Researcher: The target is a bacterial GIY-YIG domain-containing protein: MVRQRSWSVYLVRCGDGALYTGITTDVSRRFAQHQQNGGKGAKYLRGKGPLQIVFKKEIGRRGLALRIERKIKRLSKGRKEELIEQDDMIKHMVTQAKEEPGSLACRA

The starting design is a 90-residue minibinder: MSKIERVINALIDEMYAIVAKLARSPAEEARFEQEADKAVNYSFDLVIDGAPLSEAIAFASEFVSENMKSNPELAKKLIEAAKRKISELQ

Predicted structure:
């Protein structure tokens, strides 16, 4: 039984330098969708090419990945740039998210 | 184009139309479009990975409710659209 879906968090850099945060079970598939004109990618990213994956990290369970996504989205752009450059920052965020009350990772 | 891809595209289009009609400001419209896109794509990642359709529907419902509670009429219509469109995959 393959019921264990592993979710990853990723950041996409747009042509104008802006960063988009998302999660997915398949980063390559999701990124290809973002690159299609008029396709299945995020509307926010349409026409914002060239697009580049600048960060990805396998997180695990959906609830934890969702919590990480929200933490990253609340970061300033400067803090997101630090996240991209510093391996320890994402590890610390994951540890914090696992310890928070009401975490879906704690419920699983 | 697969049936799943056609349903994804149709649901995204319907959700964008609902957001455009019922959002109360340009800022709310922009934010809810991003959240609607995520609701569809995350729930369909579940479908593509073989989760029961009821799980994908529950996810979309919970995600929209949590992220759009400031506009309950809009959230309700997005949830109804997701339930209907995901159920087409039965």

How does it sit?

Modeller: Every structure and binding outcome here is computed, not measured. Binder helix 2 makes most contacts: Y42 lies against target W7, I23, L66 and E69, while D37 and D45 pair with target R30 and R29, respectively. Helix 1 reaches target K43, and helix 3 covers target R62 and L66. Each binder mutant is built on and compared with the best design so far, the reference.

Researcher: Would D37→F in helix 2 leave binding unaffected?

Modeller: No, predicted binding drops sharply. The aspartate forms a salt bridge with target R30 and touches target A42. Losing that charge pair may matter, but the mutant cannot be placed reliably, so its contacts are unknown.

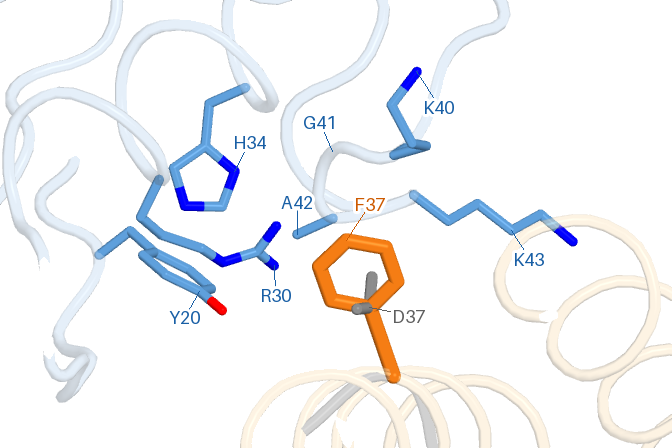
D37→F overlaid on the reference pose near target R30, H34 and A42, with the old side chain gray, the new one orange and target residues blue. Dashes in these pictures mark polar contacts in a single prediction; the discussion ignores those that don't recur across predictions.

Researcher: Does D37→W with F59→E in helix 3 improve binding?

Modeller: No, it is predicted to bind far worse, with no dependable pose. The aspartate that pairs with target R30 goes, as does the ring covering target R62 and L66. Either mutation could be responsible.

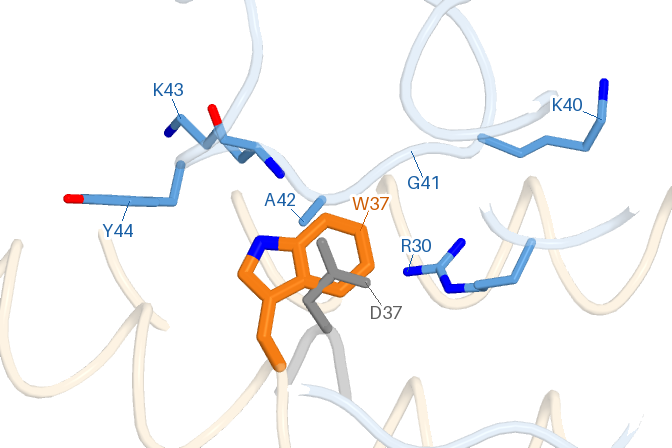
D37→W overlaid on the reference pose near target R30, A42 and K43.

Researcher: Does E5→D in helix 1 weaken the hold?

Modeller: No, the modelled hold is about the same. Glutamate only grazes target K40, and the shorter aspartate has no lasting contact, so there seems little to lose.

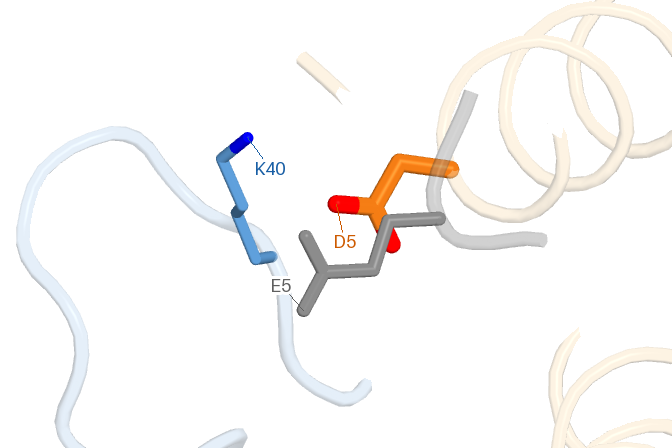
E5→D beside target K40.

Researcher: Is binding unchanged by E33→G with Q34→L, both in helix 2?

Modeller: No, predicted binding rises, and this becomes the reference. Glycine gives up the salt bridge to target K43, leucine keeps glutamine's contact with target Y44, and binder I48 leaves target R29. Leucine may suit the aromatic neighbour better, but neither mutation is tested alone.

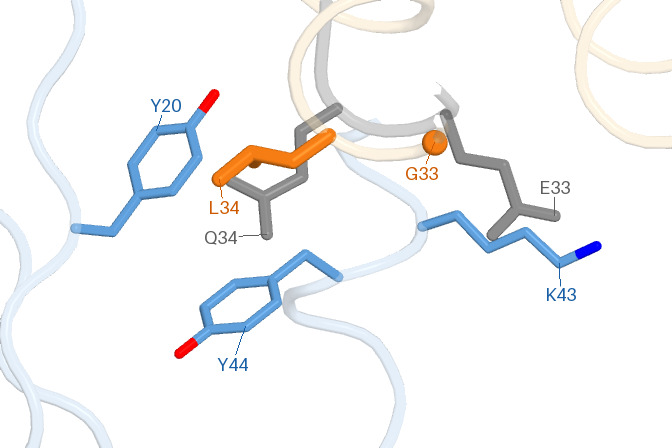
E33→G and Q34→L with target Y20, K43 and Y44.

Researcher: Does L34→E make it bind better?

Modeller: No, it is predicted to bind worse. Leucine rests against target Y44, whereas glutamate only brushes target Y20. This aromatic patch probably prefers a nonpolar partner to a charged one.

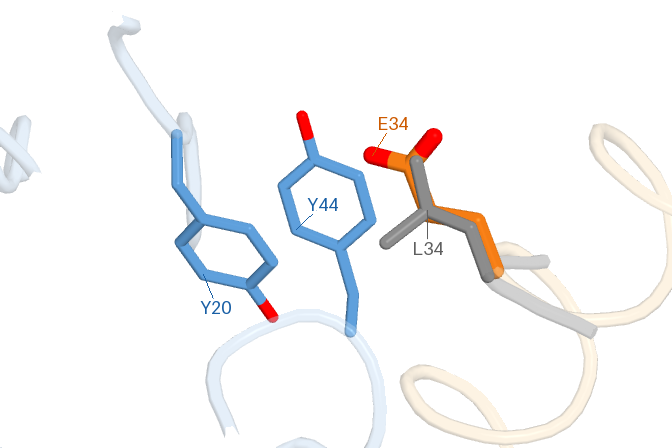
L34→E with target Y20 and Y44.

Researcher: Does Y42→E in helix 2 loosen the hold?

Modeller: Yes, the computed hold is much weaker, and no reliable pose emerges. Tyrosine lies against target I23 and hydrogen-bonds to target E69. Glutamate lacks the ring and would plausibly repel that acid.

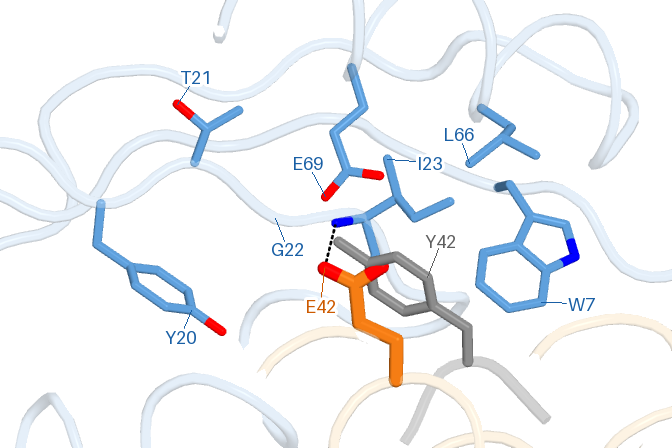
Y42→E with target W7, I23, L66 and E69.

Researcher: Would I8→Q in helix 1 leave binding as it is?

Modeller: No, predicted binding rises greatly, making this the reference. Isoleucine has no stable contact, and glutamine just reaches target Q33. Elsewhere, binder Y42 gains contact with target W7, binder D45 pairs with target R30, and binder N41 now hydrogen-bonds to that arginine through its own backbone. The local contact hardly explains the gain; helix 2 may settle better.

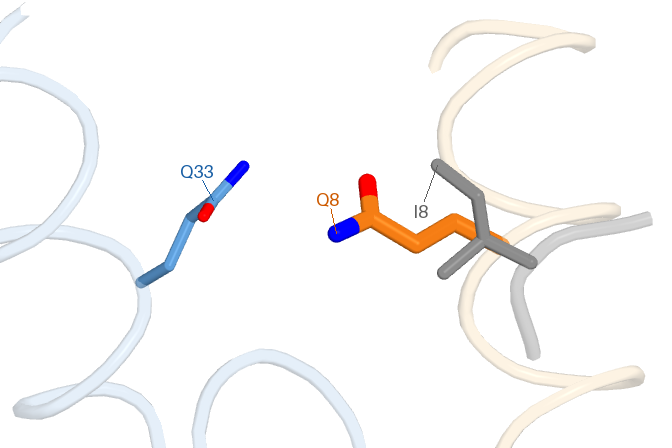
I8→Q beside target Q33.

Researcher: Does Y42→W with E55→M in helix 3 strengthen binding?

Modeller: No, modelled binding is far worse, with no trustworthy placement. The tyrosine hydrogen-bonds to target E69 and the target I23 backbone, and the glutamate pairs with target R5 and R62. Tryptophan lacks the hydroxyl and methionine the charge, so either could contribute.

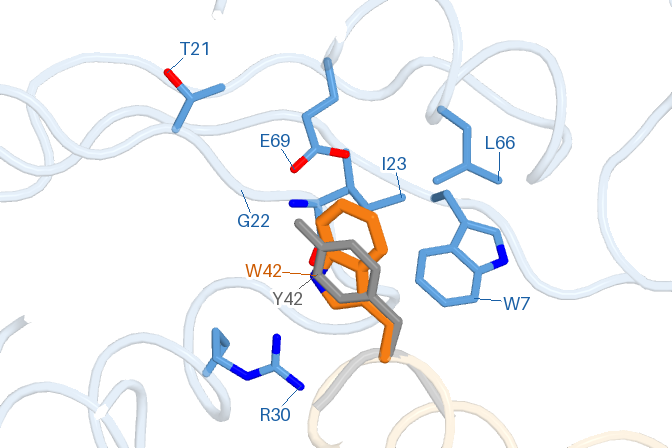
Y42→W overlaid on the reference pose near target W7, I23 and E69.

Researcher: Does E62→D in helix 3 reduce the hold?

Modeller: No, the predicted hold is essentially unaffected. The shorter acid loses contact with target C106, binder E5 leaves target K40, and binder D37 loses its hydrogen bond to the target K43 backbone. These contacts appear dispensable, and the reference stays.

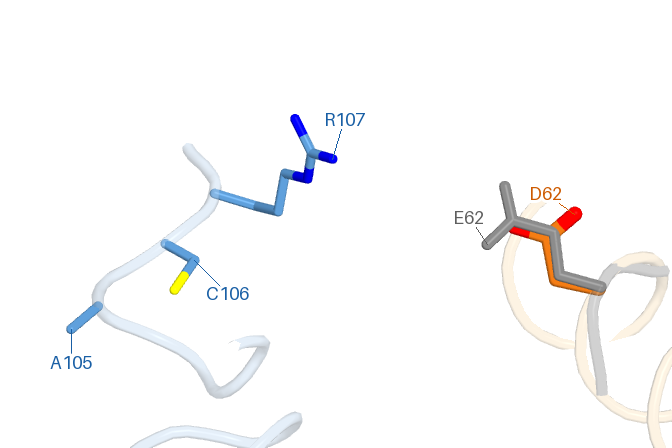
E62→D with target A105, C106 and R107.

Researcher: Is N9→Q in helix 1 neutral for binding?

Modeller: No, binding is expected to drop. Asparagine fits against target G39 and K40, which glutamine only skims, and binder D45 loses contact with target W7. The longer side chain may fit this loop less well.

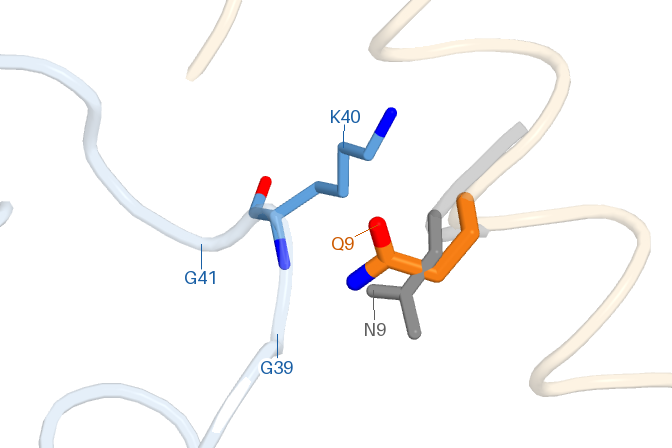
N9→Q with target G39, K40 and G41.

Researcher: Does D45→K in helix 2 with F59→W improve binding?

Modeller: No, predicted binding falls steeply, and the pose is uncertain. The aspartate pairs with target R29 and R30 and hydrogen-bonds to target T24 and T25, so lysine would probably be repelled. Tryptophan might also crowd target R62, L66 and C106, where phenylalanine sits. The two effects cannot be separated.

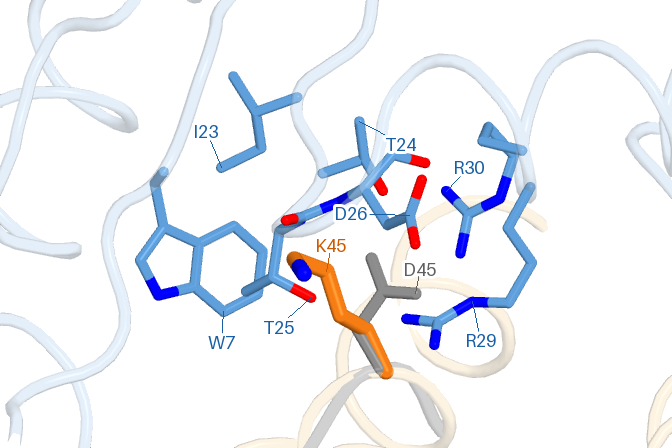
D45→K overlaid on the reference pose near target T24, T25, R29 and R30.

Researcher: Does D37→Y weaken the hold?

Modeller: No, the modelled hold becomes firmer, and this is the new reference. Tyrosine keeps contact with target A42, adds target H34 and G41, and trades a hydrogen bond to the target K43 backbone for one to target H34. Binder Q8 and Y16 gain hydrogen bonds to target Q33 and G41, though salt bridges to target K40 and R5 go. The hydroxyl may explain the contrast with phenylalanine, but that mutant has a different background.

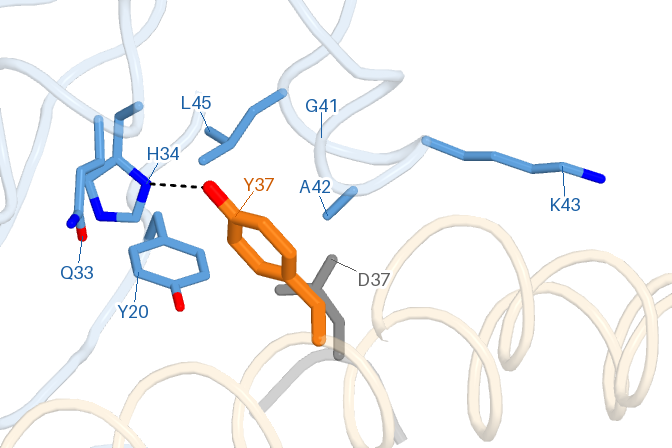
D37→Y with target H34, G41, A42 and K43.

Researcher: Would E66→F in helix 3 leave binding unaffected?

Modeller: Yes, predicted binding is much the same, so it is not kept. Contact moves from target A105 to target R70, binder Y16 trades target G41 for target Y44, and binder Y37 leaves target A42. These changes may offset one another.

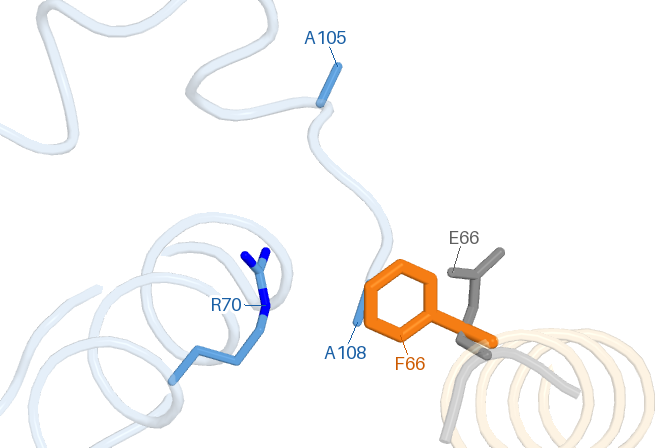
E66→F with target R70, A105 and A108.

Researcher: Does Y42→L give better binding?

Modeller: No, computed binding is far worse. Leucine still touches target W7 and I23, but loses target L66 and E69 and tyrosine's hydrogen bonds. Nonpolar bulk alone seems insufficient here.

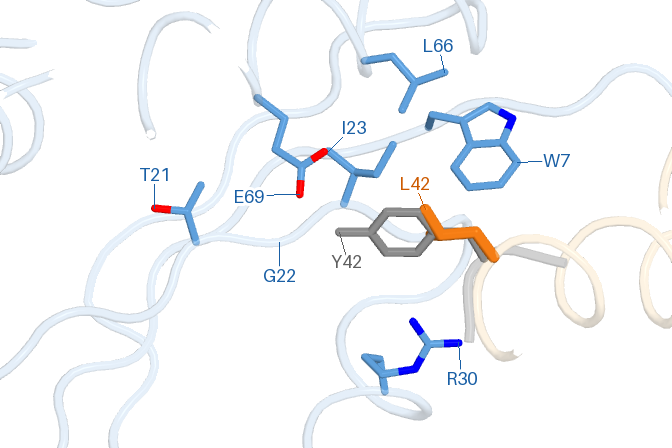
Y42→L with target W7, I23, L66 and E69.

Researcher: Does N41→D in helix 2 reduce the hold?

Modeller: Yes, the predicted hold is greatly reduced. Both residues lie against target R30, and aspartate replaces a backbone hydrogen bond with a salt bridge. However, the pose shifts, binder E35 approaches the like-charged target E69, and helix 1 loses its hydrogen bonds to target Q33 and G41. The new charge pair apparently cannot repay those costs.

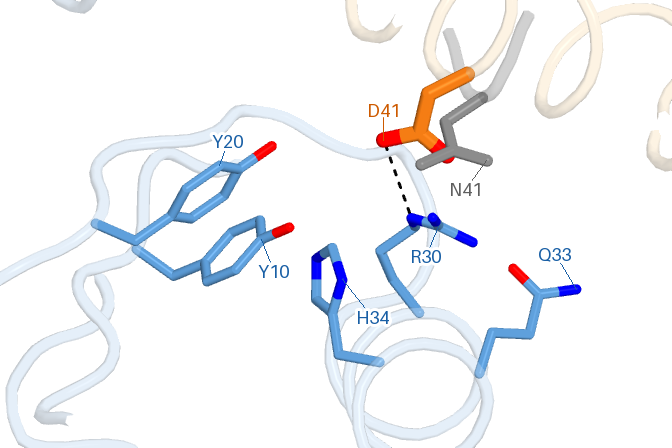
N41→D with target R30, Q33 and H34.

Researcher: Is binding unchanged by L46→E in helix 2?

Modeller: No, modelled binding drops sharply. Glutamate keeps leucine's neighbours, adding a hydrogen bond to target W7 and a salt bridge to target R62. Yet the binder shifts and again loses its bonds to target Q33 and G41. Shielding a charge from water may be costly here.

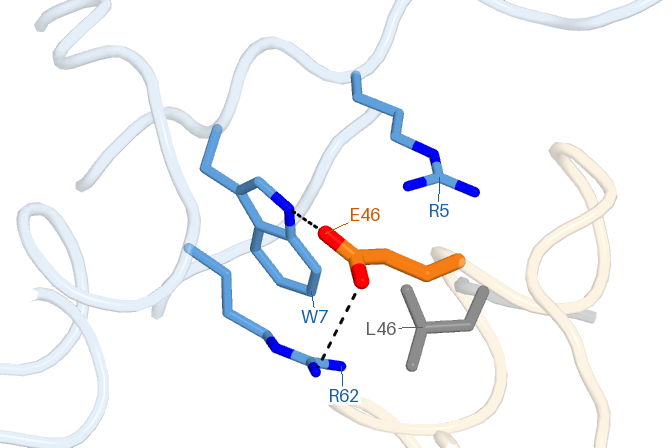
L46→E with target R5, W7 and R62.

Researcher: Does D49→H in helix 2 with F59→I improve binding?

Modeller: No, it is predicted to bind far worse and has no reliable pose. The aspartate pairs with target R5 and R29 and hydrogen-bonds to target T25, while phenylalanine covers target R62, L66 and C106. Losing the charge, the ring or both could explain it.

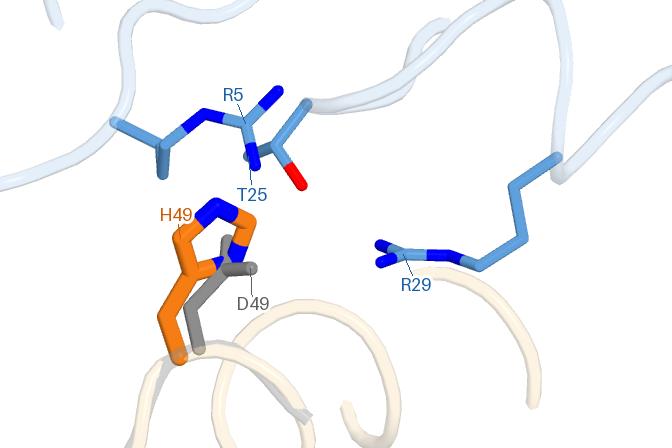
D49→H overlaid on the reference pose near target R5, T25 and R29.

Researcher: Does E62→Q loosen the hold?

Modeller: No, the computed hold is about the same. Glutamine loses glutamate's contact with target A105, and binder Y16 leaves target G41. The charge seems unnecessary, and the reference stands.

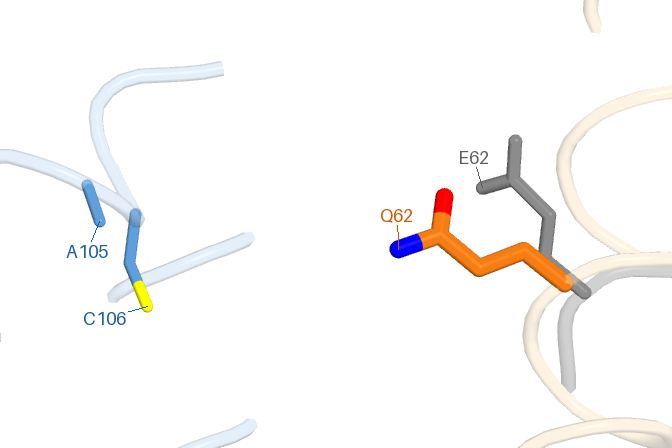
E62→Q with target A105 and C106.

Researcher: Would M1→Q at the binder's N-terminus with E62→F leave binding unaffected?

Modeller: Yes, predicted binding is essentially unchanged. Neither residue at position 1 engages the target, and position 62 exchanges target A105 for a glancing contact with target L66. Binder Y16 moves from target G41 to target Y44. Both mutated positions look peripheral.

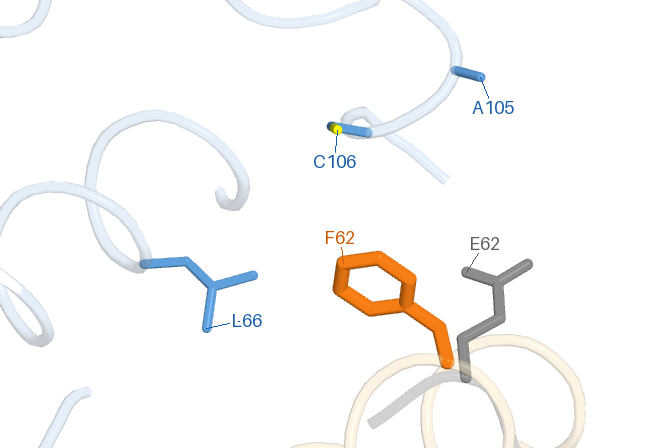
E62→F with target L66, A105 and C106.

Researcher: Which design is best overall?

Modeller: The one carrying I8→Q, E33→G, Q34→L and D37→Y. It is predicted to bind far better than the start, with a confidently modelled interface. Its sequence is: MSKIERVQNALIDEMYAIVAKLARSPAEEARFGLEAYKAVNYSFDLVIDGAPLSEAIAFASEFVSENMKSNPELAKKLIEAAKRKISELQ

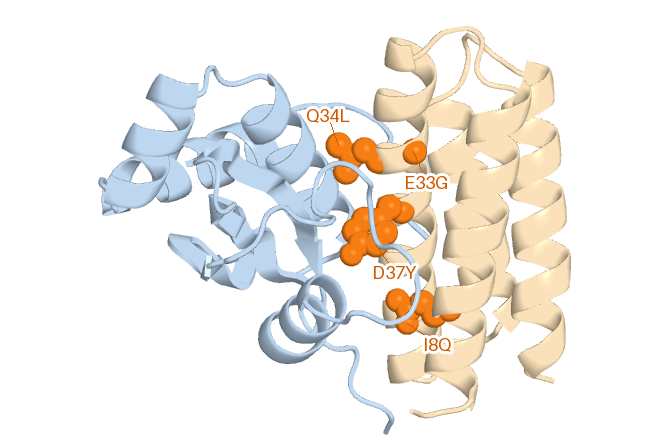
The whole final complex, with the target pale blue, the binder pale orange and side chains that differ from the start as orange spheres.

Researcher: What does this target want from a binder?

Modeller: The predictions favor an interface carried by helix 2. Binder position 42 wants tyrosine, combining a ring against target W7, I23 and L66 with hydrogen bonds to target E69 and the target I23 backbone. Tyrosine also suits 37, beside target H34. Leucines at 34 and 46 suit the target's aromatic residues, and neutral asparagine suits 41. On helix 1, glutamine is favored at 8 and asparagine at 9.

Acids at binder 45, 49 and 55 facing the target's arginines, and phenylalanine at 59, look worth keeping, though that evidence comes from paired mutations. Binder positions 1, 5, 62 and 66 tolerate the substitutions tried. The predictions argue against replacing binder Y42 or putting acids at 34, 41 or 46, even where a target arginine offers a salt bridge.